# A helical minibinder against a WXG100 family protein

The target is a WXG100 family type VII secretion target from Micromonospora, and the binder is a 94-residue miniprotein.

Target sequence: MASIEEVKAGINQFGQQTQQNVAQLRAVHQSLEQSLSMLRAVTAGTGHPAVGEAIARMEQVRAKLDEASQLAMGAVEATRQYASGF

Starting binder sequence: SAAEEEGADNLKLTGLFLSMLIDALAKNVKNPNLAATVLRAGAADIVKGFGFSKKNKKIVKKMLKASVRKVRRIVAKNAGIDPEDVDEDEDEDD

The site is a largely helical surface on which the target's hydrophobic Leu25, Val28, Leu32, Leu36 and Met58 are accompanied by polar residues such as Asn21, Gln24 and Lys64. The binder meets it with its first two helices and the loop between them. All structures and effects on binding described here come from computational prediction, not measurement.

Each step edits the current lead, the best binder so far, and is judged against it.

## 1. Asn31Gln

With Asn31Gln, the binder is predicted to hold the target about as tightly as before. In the binder's loop, Asn31 only grazes target Gln24, whereas the longer glutamine reaches a hydrogen bond with target Asn21. Binder Leu13 and Phe50 also pick up target Val51 and Ala54, respectively. The new hydrogen bond may do little more than replace bonds to water. The starting design remains the current lead.

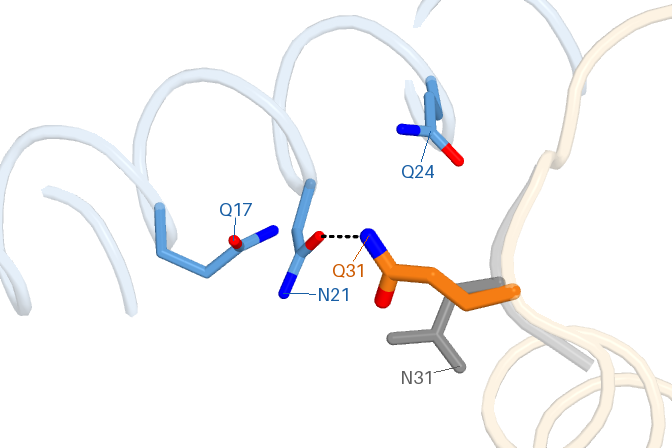
Asn31Gln, with the old side chain in gray, the new one in orange, and target Gln17, Asn21 and Gln24 in blue. Each close-up shows one of several predicted models, with close polar atoms joined by dashes; some don't hold up in repeat predictions, and the text doesn't count them.

## 2. Gly42Ile

The prediction for Gly42Ile is little change in affinity. On binder helix 2, glycine hardly reaches target Val61, while isoleucine rests against target Val61, Lys64 and Leu65. However, packing is lost between binder Met20 and target Leu36, and between binder Asp45 and target Lys64, so gains and losses may cancel. The edit is not kept.

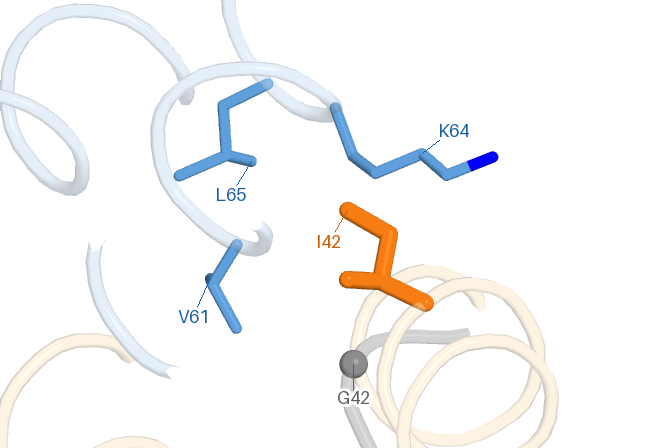
Gly42Ile beside target Val61, Lys64 and Leu65.

## 3. Met20Leu/Leu34Ala/Asp45Ala

Set against the current lead, Met20Leu/Leu34Ala/Asp45Ala is predicted to bind far more weakly. In the lead, binder Met20 lies on target Ser35 and Leu36, binder Leu34 covers target Asn21 and Leu25, and binder Asp45 forms a salt bridge with target Lys64. The variant cannot be placed reliably on the target. Losing hydrophobic surface and a charge pair together is a plausible cause, but no single edit can be blamed. All are dropped.

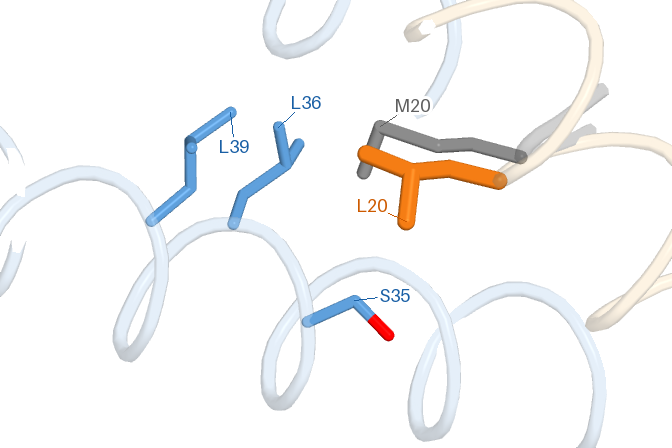
Met20Leu beside target Ser35, Leu36 and Leu39.

## 4. Phe17Ala/Ala24Gln/Ile46Ala

With Phe17Ala/Ala24Gln/Ile46Ala, modelled binding is much weaker. Binder Phe17 ordinarily sits among target Leu39, Ala54, Ile55 and Met58. Binder Ala24 meets target Leu32, and binder Ile46 brushes target Met58 and Val61. The edits strip away large nonpolar groups and put an amide opposite a leucine, either of which could explain why no dependable complex emerges. The current lead stands.

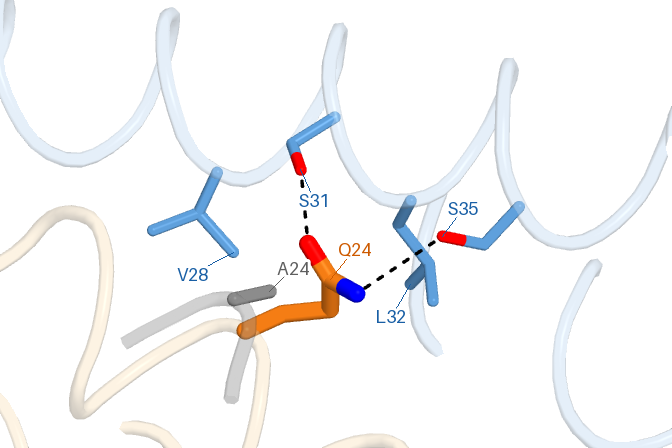
Ala24Gln beside target Val28, Ser31, Leu32 and Ser35.

## 5. Ala24Leu

Ala24Leu carries a predicted loss of affinity. The methyl group of Ala24, on binder helix 1, fits against target Leu32, and with leucine in its place the binding geometry becomes uncertain. Since leucine is also hydrophobic, size is the likely difficulty: where helices approach closely, a larger side chain can hold them apart. Alanine stays.

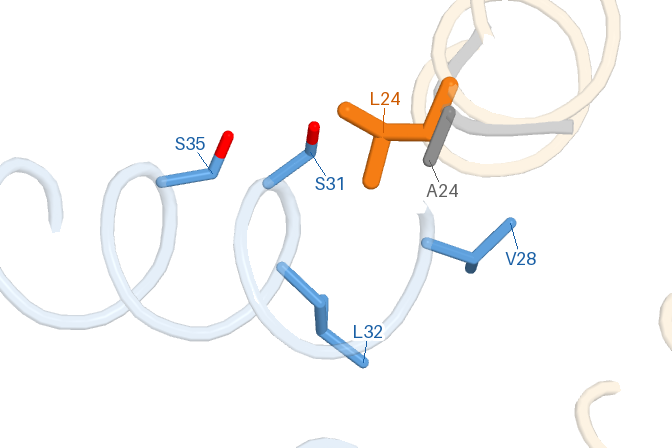
Ala24Leu with target Val28, Ser31, Leu32 and Ser35.

## 6. Ala24Ile/Gly49Glu

Compared with the current lead, Ala24Ile/Gly49Glu is expected to bind more weakly. Binder Gly49 lies just within reach of target Arg57, so a glutamate could in principle pair with it, but there is no trustworthy structure to show this. Crowding of target Leu32 by isoleucine would agree with step 5, although the two edits cannot be separated. Neither is kept.

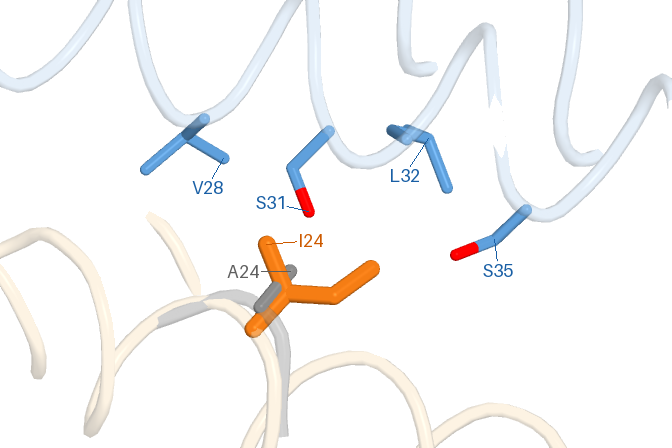
Ala24Ile with target Val28, Ser31, Leu32 and Ser35.

## 7. Leu25Asp

With Leu25Asp, computed binding is about as tight as before. Leu25 of binder helix 1 leans on target Val28, a contact that aspartate all but gives up. Meanwhile, binder Leu13 gains target Val51, and binder Val29 and Leu34 gain target Gln24. These contacts may compensate, or the position may be exposed enough for a charge to remain hydrated. The edit is not carried forward.

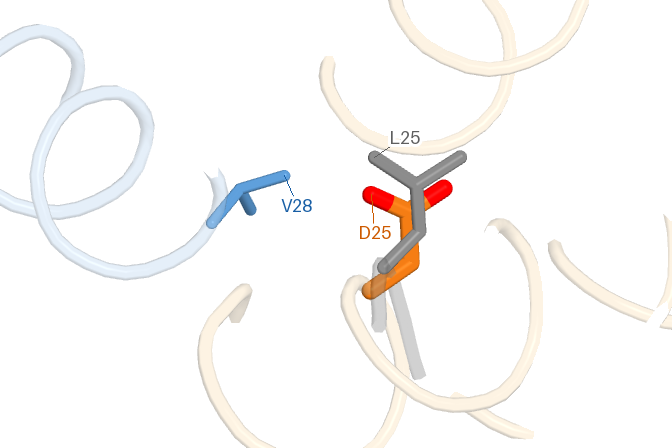
Leu25Asp beside target Val28.

## 8. Asp45Glu

For Asp45Glu, the prediction is a large gain in affinity. On binder helix 2, aspartate lies against target Lys64 and forms a salt bridge with it. Glutamate instead pairs with target Arg57 and runs along target Gln60, Val61 and Lys64, while binder Phe50 gains target Ala54. The charge is unchanged, so the benefit probably comes from the extra methylene, which adds both reach and packing surface. This variant becomes the current lead.

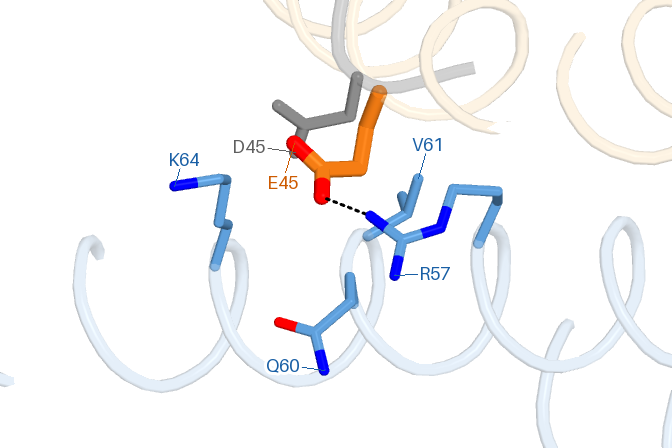
Asp45Glu among target Arg57, Gln60, Val61 and Lys64.

## 9. Asn28Ile

Against the new lead, Asn28Ile is predicted to bind far more weakly. Asn28, late in binder helix 1, contacts target Ala27 and Val28. Isoleucine keeps both and adds target Gln24, but binder Ala24 loses target Leu32. The branched side chain may disturb the close fit one turn away, though the contacts alone do not explain so large a loss. Asparagine is retained.

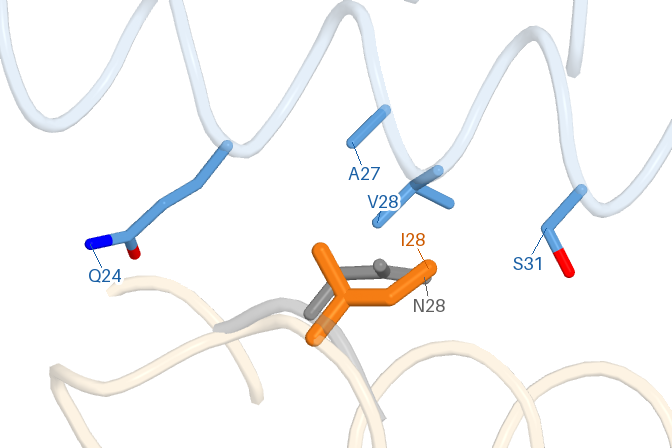
Asn28Ile beside target Gln24, Ala27, Val28 and Ser31.

## 10. Asp9Leu/Leu21Met/Ile46Met

With Asp9Leu/Leu21Met/Ile46Met, the binder is predicted to hold the target more tightly. On binder helix 1, Asp9 has no lasting partner, whereas leucine reaches target Ala50, and Met21 preserves the old contact with target Leu32. On helix 2, Ile46 meets target Met58, and methionine extends this to target Ala54 and Arg57.

The neighbours rearrange too. Binder Phe17 leaves target Leu39, Ala54 and Ile55 for Val61, while binder Leu13 and Leu16 take up target Ala54 and Leu39, respectively. Broader nonpolar coverage probably helps, but the credit belongs to the set, which is carried forward in the current lead.

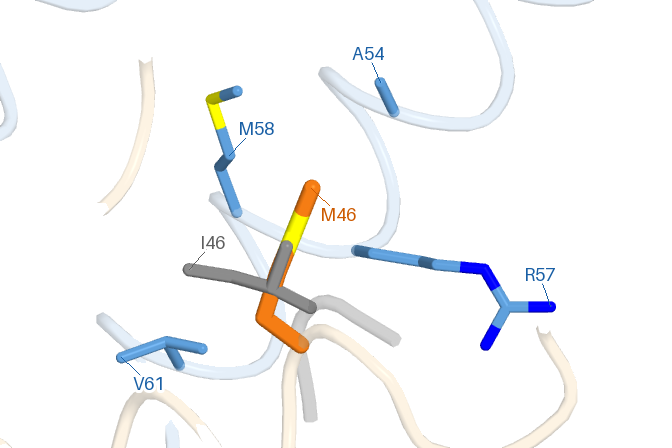
Ile46Met among target Ala54, Arg57, Met58 and Val61.

## 11. Leu13Ala/Leu34Lys

Leu13Ala/Leu34Lys brings a large predicted loss of affinity. In the lead, binder Leu13 covers target Ala50 and Ala54, and binder Leu34 covers target Asn21 and Leu25. The variant has no well-defined bound position. Alanine may be too short to reach the small target residues, and lysine may bring a charge against the target's leucine, but their shares are unknown. Both edits are discarded.

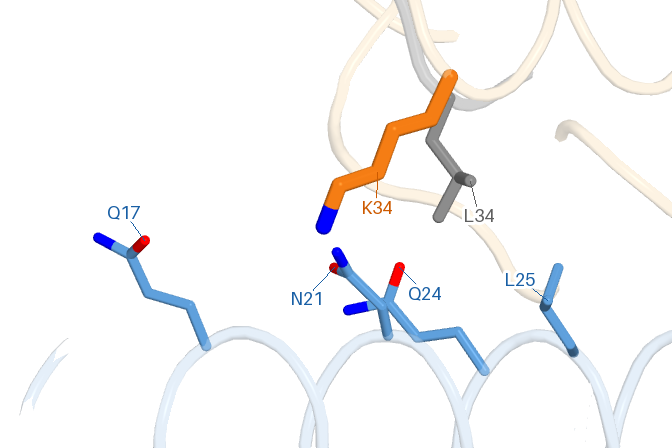
Leu34Lys, superimposed on the earlier design's pose, with target Gln17, Asn21, Gln24 and Leu25.

## 12. Leu34Asn

Relative to the current lead, Leu34Asn is computed to bind much more weakly. Here the leucine early in binder helix 2 is changed alone, and that is enough to leave the complex uncertain. Asparagine is broadly similar in shape but polar, which suggests that target Leu25 and the adjoining Asn21 are best covered by a substantial nonpolar group. Leucine stays.

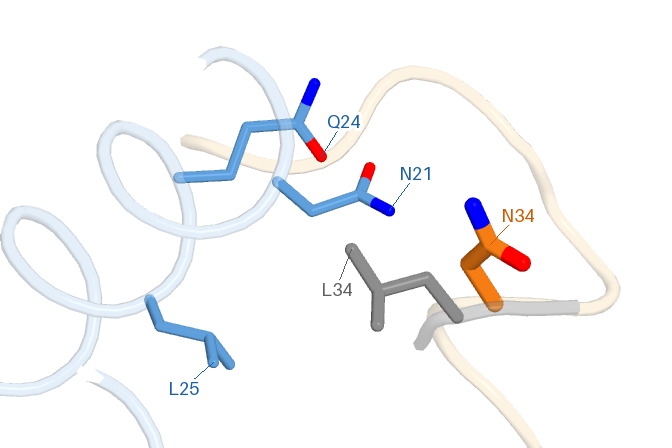
Leu34Asn beside target Asn21, Gln24 and Leu25.

## 13. Asn28Val/Leu34His/Phe50Tyr

With Asn28Val/Leu34His/Phe50Tyr, predicted binding is far weaker. Valine introduces branching where binder Asn28 meets target Ala27 and Val28, histidine replaces the leucine over target Leu25, and tyrosine adds a hydroxyl to the ring beside target Arg57. The new contacts cannot be read with confidence. Steps 9 and 12 make the first two edits plausible causes, while the effect of tyrosine remains unknown. The current lead is unchanged.

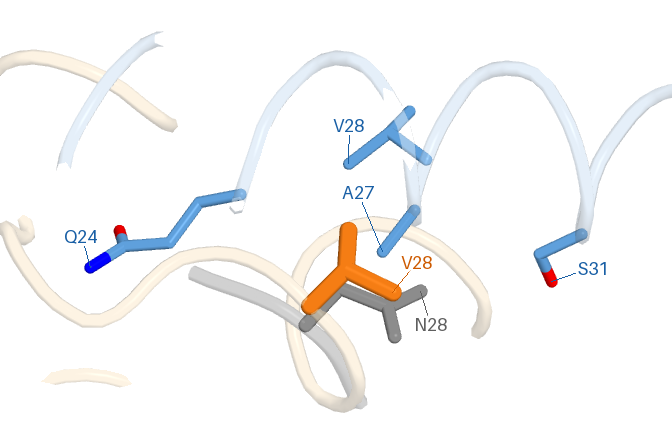
Asn28Val, superimposed on the earlier design's pose, with target Gln24, Ala27, Val28 and Ser31.

## 14. Phe17Leu/Met46Phe

For Phe17Leu/Met46Phe, the prediction is a gain in affinity. Binder Phe17 contacts target Met58 and Val61, whereas leucine contacts target Ala54 and Met58. Binder position 46 makes the opposite trade, exchanging target Ala54 for Val61 while keeping Arg57 and Met58. In effect, the aromatic ring moves from helix 1 to helix 2.

Binder Met21 also shifts from target Leu32 to Met58 and Val61, and binder Asn28 gains a hydrogen bond to target Ser31, although binder Leu16 and Phe50 release target Leu39 and Arg57, respectively. The pair may distribute bulk better around target Met58. Both edits enter the current lead.

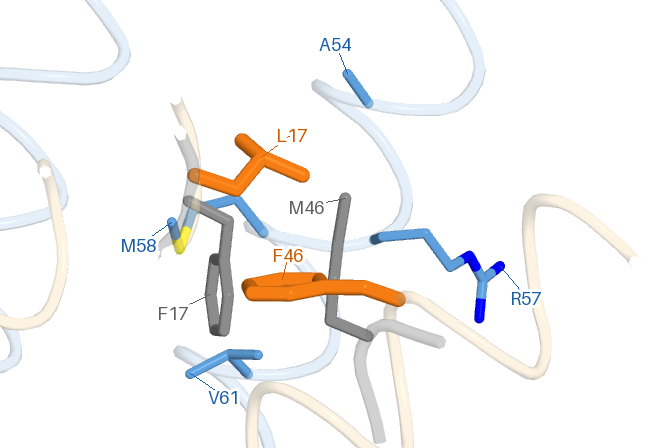
Met46Phe and Phe17Leu with target Ala54, Arg57, Met58 and Val61.

## 15. Met20Ile/Ala24Arg/Glu45Leu

Set against this lead, Met20Ile/Ala24Arg/Glu45Leu is expected to bind far more weakly. Binder Glu45 by now forms salt bridges with target Arg57 and Lys64, which leucine cannot do. Arginine puts bulk and charge opposite target Leu32, and isoleucine shortens the side chain spanning target Ser35, Leu36 and Met58. Any of these could contribute, and no reliable structure distinguishes them. None is kept.

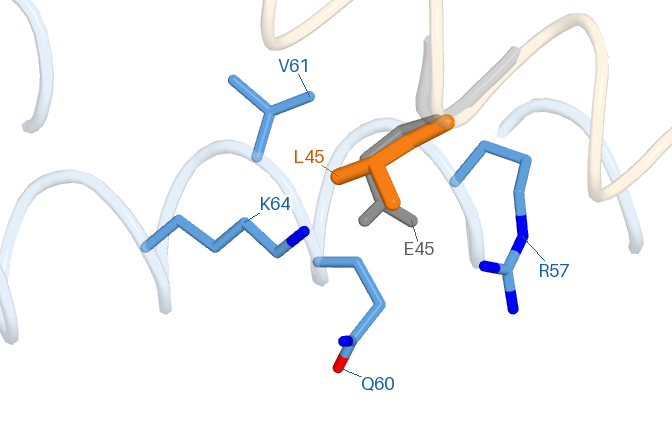
Glu45Leu, superimposed on the earlier design's pose, with target Arg57, Gln60, Val61 and Lys64.

## 16. Leu9Gln/Met20Ile

With Leu9Gln/Met20Ile, the binder is predicted to hold the target less tightly. Binder position 9 keeps target Ala50 but loses His48, and binder position 20 keeps target Met58 but loses Ser35 and Leu36. The hydrogen bond from binder Asn28 to target Ser31 disappears, as does the salt bridge from binder Glu45 to target Arg57. New contacts, including a backbone hydrogen bond between binder Gly49 and target Arg57, apparently do not compensate. Neither edit can be singled out, and both are dropped.

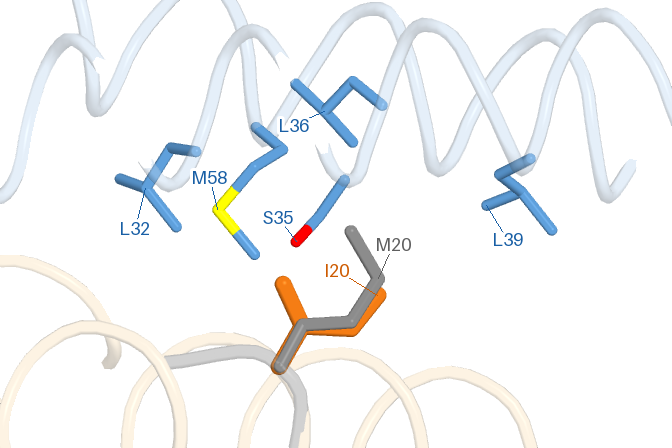
Met20Ile among target Leu32, Ser35, Leu36, Leu39 and Met58.

## The resulting design

The best design is the lead from step 14. It differs from the start by Asp9Leu/Phe17Leu/Leu21Met/Asp45Glu/Ile46Phe and is predicted to bind far more tightly, with a confidently modelled interface.

Final binder sequence: SAAEEEGALNLKLTGLLLSMMIDALAKNVKNPNLAATVLRAGAAEFVKGFGFSKKNKKIVKKMLKASVRKVRRIVAKNAGIDPEDVDEDEDEDD

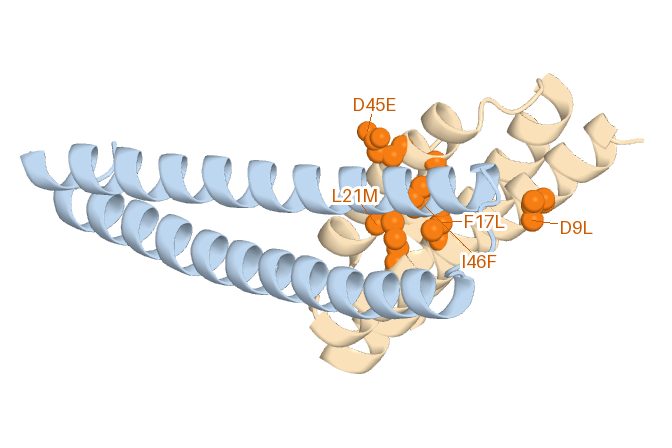
The whole final complex, with the target in pale blue, the binder in pale orange, and side chains that differ from the start as orange spheres.

## What this target wants from a binder

The predictions favor a broad nonpolar face over target Ala50, Ala54, Met58 and Val61, supplied by binder Leu9, Leu13, Leu17, Met20, Met21 and Phe46. Support for these residues comes from combined edits, so it applies to the arrangement more than to any one member. Beside this patch, the clearest single preference is for glutamate at binder position 45, long enough to engage target Arg57 as well as Lys64.

Elsewhere on the binder, the predictions favor a small alanine at 24 against target Leu32, asparagine at 28 beside target Ser31, and leucine at 34 over target Leu25. They argue against bulk at 24, β-branched side chains at 28, and polar or very short replacements at 34. Added contacts alone, as at binder positions 31 and 42, bring no clear predicted gain.